Side-chain changes in a nanobody against an Lrp/AsnC family regulator

A helix glutamate, ringed by residues from the binder's CDR2 and CDR3, marks this site on an Lrp/AsnC family transcriptional regulator from Salipiger sp. The binder is a nanobody, numbered sequentially along its chain, as is the target. All structures and binding effects here are computed, and none is measured.

Target: MTTCVFVQIRCKPGTTYRVAEEIALKEIHSELYSTSGEWDLLVKLYVPDGADIGHYINEQLLDVTGMERSLTTLTFKAF

Starting nanobody: QVQLQESGGGLVQAGGSLRLSCAASGITFDDYLLAWYRQTPGKQRERIAIISPLGLTKYVDSVKGRFTISRDDAKNTMYLQMNSLIPEDTAVYYCNLGPLFGNLSPKFWGRGTQVTVSS

Modelled complex:
Amino acid sequence: MTTCVFVQIRCKPGTTYRVAEEIALKEIHSELYSTSGEWDLLVKLYVPDGADIGHYINEQLLDVTGMERSLTTLTFKAF
Amino acid sequence: QVQLQESGGGLVQAGGSLRLSCAASGITFDDYLLAWYRQTPGKQRERIAIISPLGLTKYVDSVKGRFTISRDDAKNTMYLQMNSLIPEDTAVYYCNLGPLFGNLSPKFWGRGTQVTVSS
């Protein structure tokens, strides 16, 4: 069973669309949004069965330029 | 109505080149991701090249250095330049438009064009 994860991303000024495009080209996500407030992007993705969640997310985002910080939120149950 | 039409396919000898085109009507490229897929009988459709509105590109390893994707948004057309073709490149090639934001299901597909590479 794959694990649903949300990643919120804060981008360097002026880089949000480039960061969004770099993520989209990886084809790792099911949904991608620009957001207001403290975070600039919201990514919904599913971590493959058997993968270490922290390592998987880190590896996918390692080469994305323009990110300042990210916050990963695991989900336990969909209602 | 949105339509995507591929052209430029055909029969070519190994080592040769082809340039595929995909012309869109009923939609503009704008913030869409543009991609080329290919499919051989009995296998799933494979994305081989993608290009973003900003011009970022990604290729599968099997075509890197040989294929070049490009977009001409003013002409509402995208291209795939295929050089140094090998028999393993034989497939039906499809163009695809997908959204950058929101749900990322592929949105529009072309009808496909056959490329056949003879040895």

That glutamate is the target's Glu21. The site runs from its helix (Tyr17 to Lys26) through a loop into a strand (Ser30 to Ser34). Each variant is built on, and compared with, the best design so far, the incumbent.

L100E changes a CDR3 leucine that rests against the target's Glu21. The model suggests that affinity ends up far lower than before. No reliable pose emerges, but a carboxylate beside Glu21 would plausibly replace a nonpolar contact with repulsion.

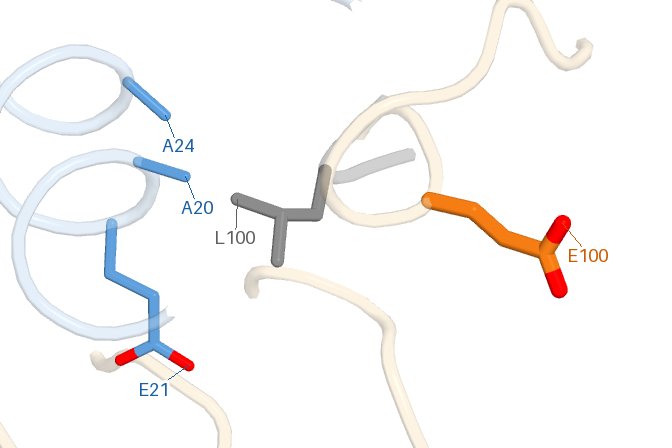
L100E laid onto the earlier pose near Ala20, Glu21 and Ala24, with the old side chain gray, the new one orange and target residues blue. In every panel, a dashed line is a polar contact in that particular model; the description keeps to bonds found in a majority of the models.

L33Y alters a CDR1 leucine that grazes the target's Ala24 and Leu25. Here the binder is predicted to bind much worse. The model cannot place it with confidence, perhaps because the ring is too bulky for the space beside the helix.

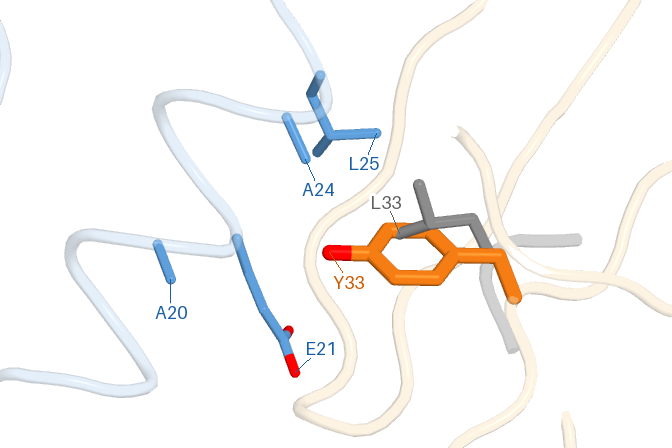
L33Y with the target's Ala20, Glu21, Ala24 and Leu25.

G102T replaces a CDR3 glycine that hydrogen-bonds, backbone to backbone, with the target's Leu32. The predicted verdict is essentially unchanged binding. Threonine keeps that bond, adds another to the Leu32 backbone and meets the target's Glu31 and Tyr33. However, the binder's Leu104 loses its backbone bond to Ser30, so gains and losses may cancel.

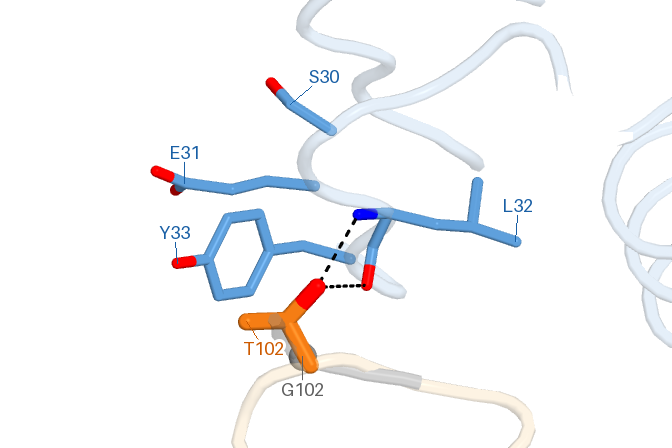
G102T beside the target strand from Ser30 to Tyr33.

L56V shortens a CDR2 leucine lying against the target's Arg18, Glu21 and Glu22. Per the model, recognition probably stays intact. Valine sits against Leu25 instead, and the binder's Asp31, Pro53 and Leu100 pick up the target's Tyr17, apparently an even trade.

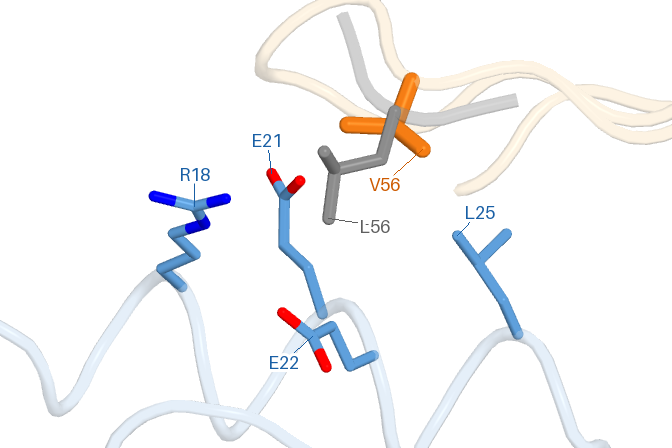
L56V with the target's Arg18, Glu21, Glu22 and Leu25.

L33I returns to the leucine skimming the target's Ala24 and Leu25. With this substitution, the binder is expected to bind about as strongly. Isoleucine makes the same light contact, which fits a position that accepts aliphatic side chains of similar size.

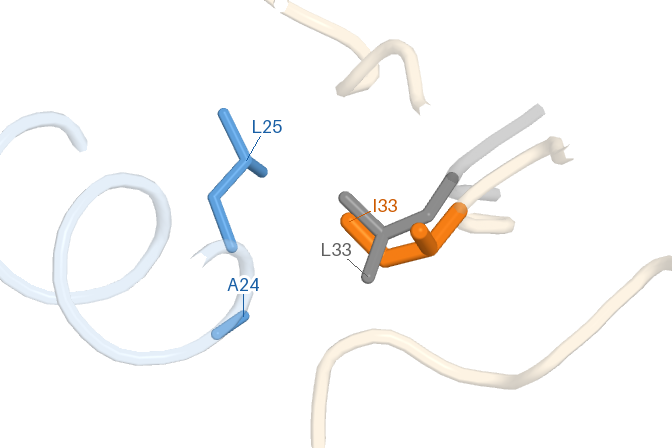
L33I next to the target's Ala24 and Leu25.

G102D puts an acid in place of the glycine bonded to the target's Leu32. The model suggests this leaves affinity lower. Aspartate only brushes Ser30, while the binder's Phe101 takes over the Leu32 bond and loses the target's Tyr17 and Tyr33. Since threonine is tolerated, the charge, near the target's Glu31, is a likelier problem than simply having a side chain.

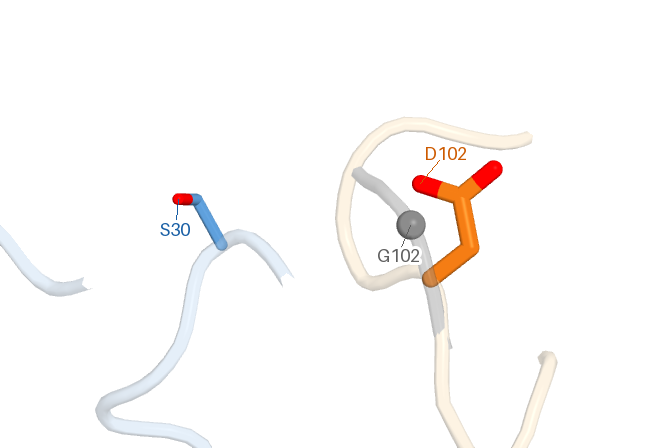
G102D near the target's Ser30, with the old binder laid onto the new pose.

F29R+K58G changes a CDR1 phenylalanine with no stable target contact and a CDR2 lysine that leans on the target's Leu25. With this pair, predicted binding is about as good as before. Arginine finds no lasting partner and glycine hardly reaches Leu25, so neither original side chain seems essential. The starting design remains the incumbent.

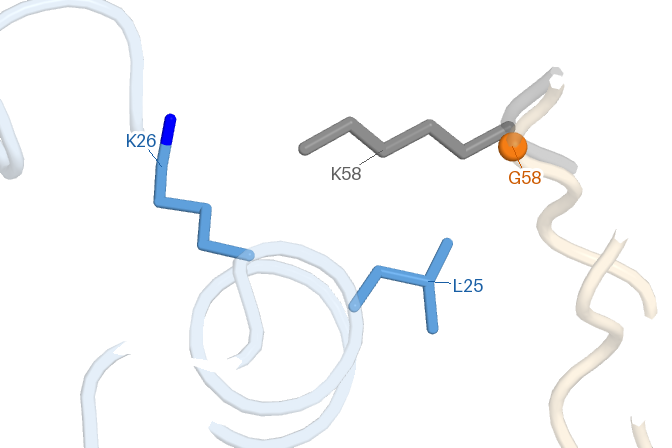
K58G with the target's Leu25 and Lys26.

L54Q+N103R involves both sides of the site. In CDR2, Leu54 touches the target's Tyr17, Arg18 and Glu21, bonding to Glu21 through its backbone. In CDR3, Asn103 grazes the target's Ser30, Glu31 and Tyr33. The computed verdict is improved binding, and this becomes the incumbent.

Glutamine gives up Arg18 but adds a side-chain hydrogen bond to Glu21, and arginine forms a salt bridge with Glu31. Both suit an acidic surface, though this variant cannot divide the credit. The Tyr17 contacts seen with L56V also appear.

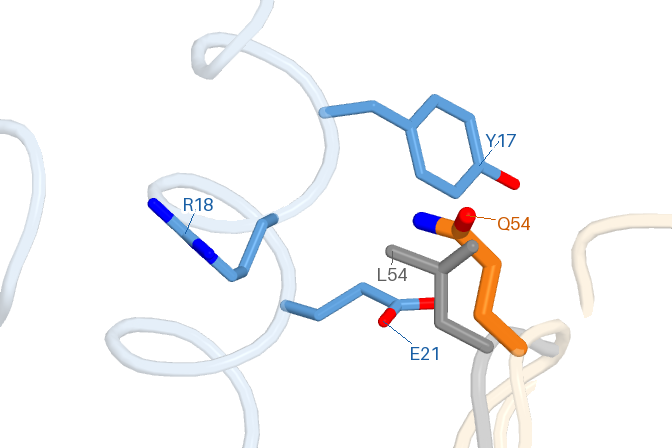
L54Q with the target's Tyr17, Arg18 and Glu21.

P106D changes a CDR3 proline that has no consistent contact with the target. Per the model, it probably enhances recognition by a large margin, and it joins L54Q+N103R in the incumbent. Aspartate has no steady partner either. The binder's Phe101 gains the target's Ser34 and Leu104 gains Glu27, while Lys58 nears the like-charged Lys26. Removing proline may let the loop settle better, but the contacts do not really explain so large an effect.

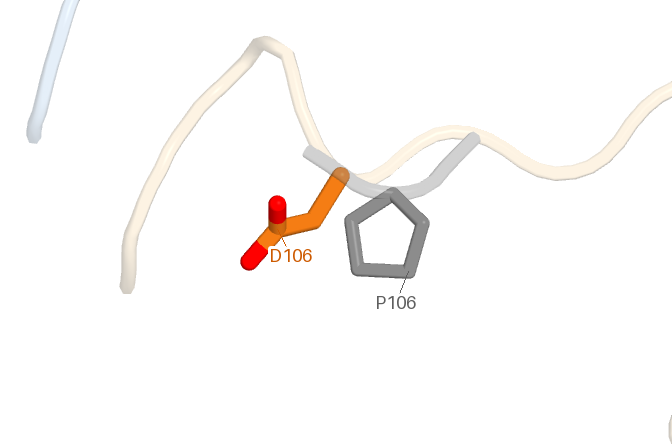
P106D, with no target residue close enough to draw.

P53L+G102Y replaces a CDR2 proline touching the target's Tyr17, along with the glycine bonded to Leu32. Bearing both, the binder is predicted to bind far less strongly. Leucine makes a backbone bond to Glu21, but tyrosine holds no contact, and the binder's Asp31 and Gln54 let go of Tyr17. Both helix and strand contacts suffer, and either change could be responsible.

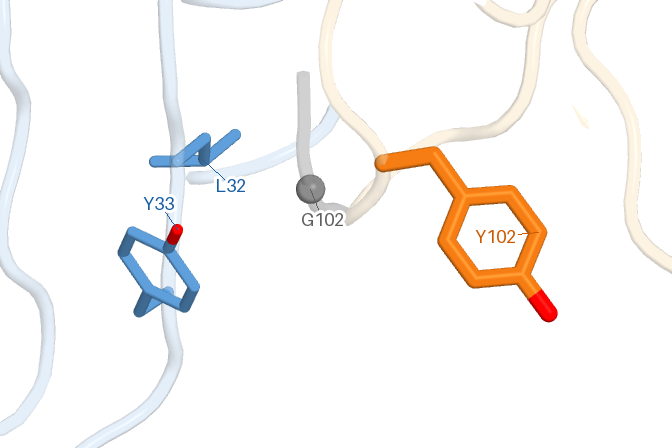
G102Y with the target's Leu32 and Tyr33.

L33V+L104R alters Leu33, now against the target's Ala24, and CDR3 Leu104, which lies along Glu27, His29 and Ser30 and bonds to the Ser30 backbone. The model suggests affinity stays about where it was. Valine lightly touches Ala24 and Leu25. Arginine keeps the Ser30 bond and adds bonds to the backbone of Glu27 and His29, so the main chain may matter more than the side chain here.

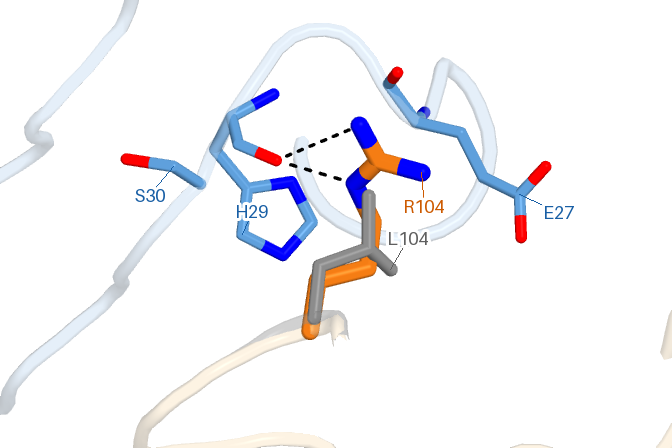
L104R with the target's Glu27, His29 and Ser30.

D31N+R103D changes CDR1 Asp31, hydrogen-bonded to the target's Tyr17, and Arg103, which rests against the target's Glu31. In this case the binder ends up binding worse in the model. Asparagine loses Tyr17, as do the binder's Gln54 and Leu100, and the new aspartate sets a negative charge beside Glu31. Either the lost contacts or the repulsion could account for it.

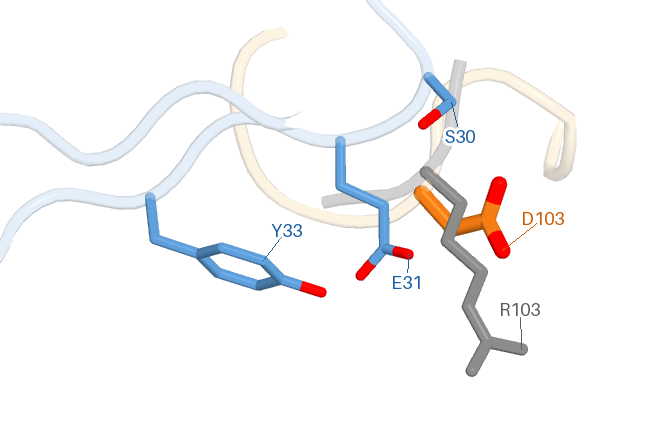
R103D with the target's Ser30, Glu31 and Tyr33.

L100P+F101R swaps neighbors in CDR3. Leu100 covers the target's Tyr17, Ala20 and Glu21, and Phe101 spans Tyr17, Ala20, Leu32, Tyr33 and Ser34. The predicted verdict is sharply reduced binding, with no dependable pose. Proline may distort the loop, and arginine is a poor match for a largely nonpolar patch, but the effects are not separated.

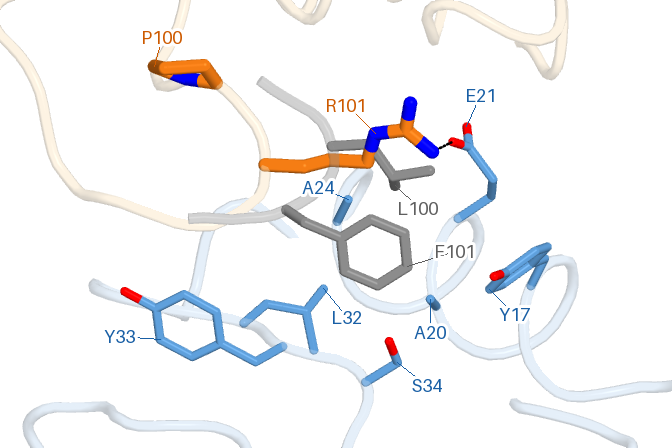
L100P+F101R with the target's Tyr17, Ala20, Glu21, Ala24, Leu32, Tyr33 and Ser34.

Q54P+G102N targets two residues with backbone hydrogen bonds: Gln54, which touches the target's Tyr17 and bonds to Glu21, and Gly102, which bonds to Leu32. Per the model, recognition is probably severely impaired, and no convincing pose is found. Proline lacks the amide hydrogen that Glu21 presumably accepts, although asparagine may contribute too.

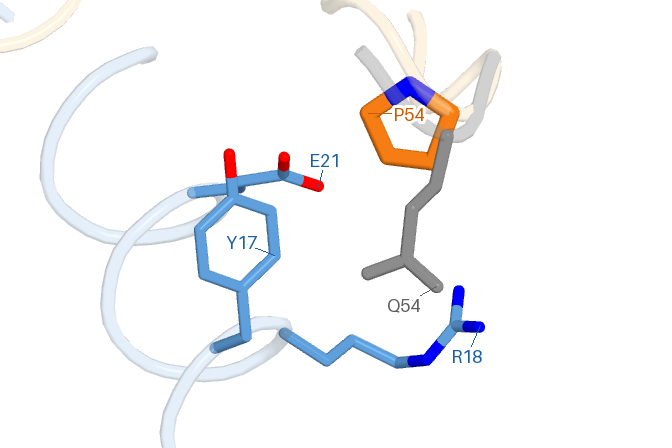
Q54P with the target's Tyr17, Arg18 and Glu21.

R103G removes the side chain lying against the target's Glu31. With this substitution, the binder is expected to bind far less strongly. Glycine merely skims the strand, and the binder's Leu104 loses the target's Glu27. As a lone change, it points to Arg103 mattering in the incumbent, perhaps through charge, packing or a steadier loop.

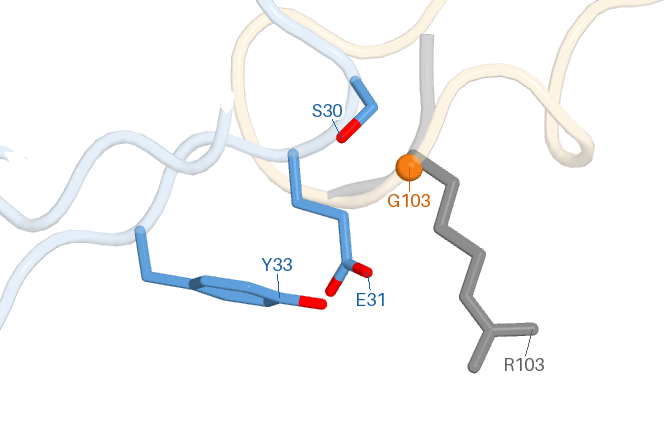
R103G with the target's Ser30, Glu31 and Tyr33.

D31P+L33W changes the CDR1 residues that bond to the target's Tyr17 and touch Ala24, respectively. The model suggests affinity falls far below the incumbent's. Proline loses Tyr17, and tryptophan lies against Glu27 instead of Ala24. This echoes L33Y, though the lost hydrogen bond could matter as well.

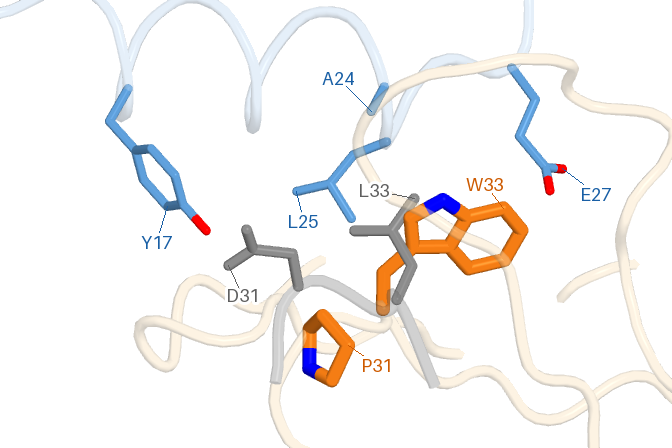
D31P+L33W with the target's Tyr17, Ala24, Leu25 and Glu27.

The best design overall carries L54Q+N103R+P106D. It is predicted to bind far better than the start, with a confidently modelled interface.

Final nanobody: QVQLQESGGGLVQAGGSLRLSCAASGITFDDYLLAWYRQTPGKQRERIAIISPQGLTKYVDSVKGRFTISRDDAKNTMYLQMNSLIPEDTAVYYCNLGPLFGRLSDKFWGRGTQVTVSS

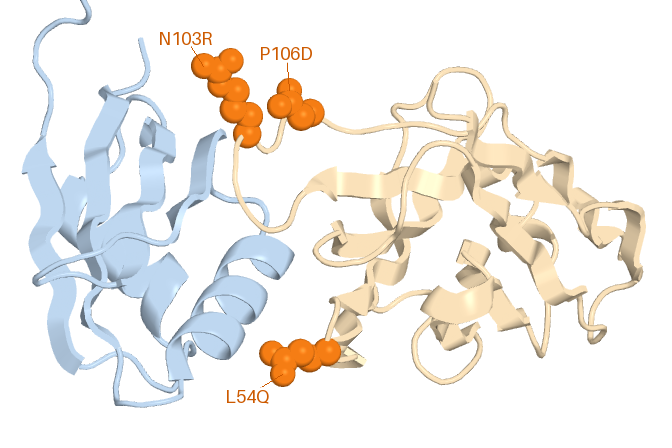
The final complex, with the target pale blue, the binder pale orange and the changed side chains as orange spheres.

The predictions favor a binder that holds helix and strand together. Nonpolar Leu100 and aromatic Phe101 cover the target's Tyr17, Ala20 and neighboring strand, while binder positions 102 and 104 pair with the backbone of Leu32 and Ser30. Glycine or threonine suits 102, and leucine or arginine appears workable at 104.

The target's acids are best met by hydrogen-bond donors and positive charge: Ser52 and Gln54 at Glu21, Arg103 at Glu31, and Arg47 and Lys107 at Glu27, though Ser52, Arg47 and Lys107 are never varied. The models also favor keeping Asp31 against the target's Tyr17, a modest aliphatic residue at binder position 33, and aspartate over proline at 106, away from the contact surface.

They disfavor acids at binder positions 100 and 102, an aromatic ring at 33 and glycine at 103. An acid at 103, arginine at 101 and proline at 31, 54 or 100 also look risky, on the weaker evidence of paired changes.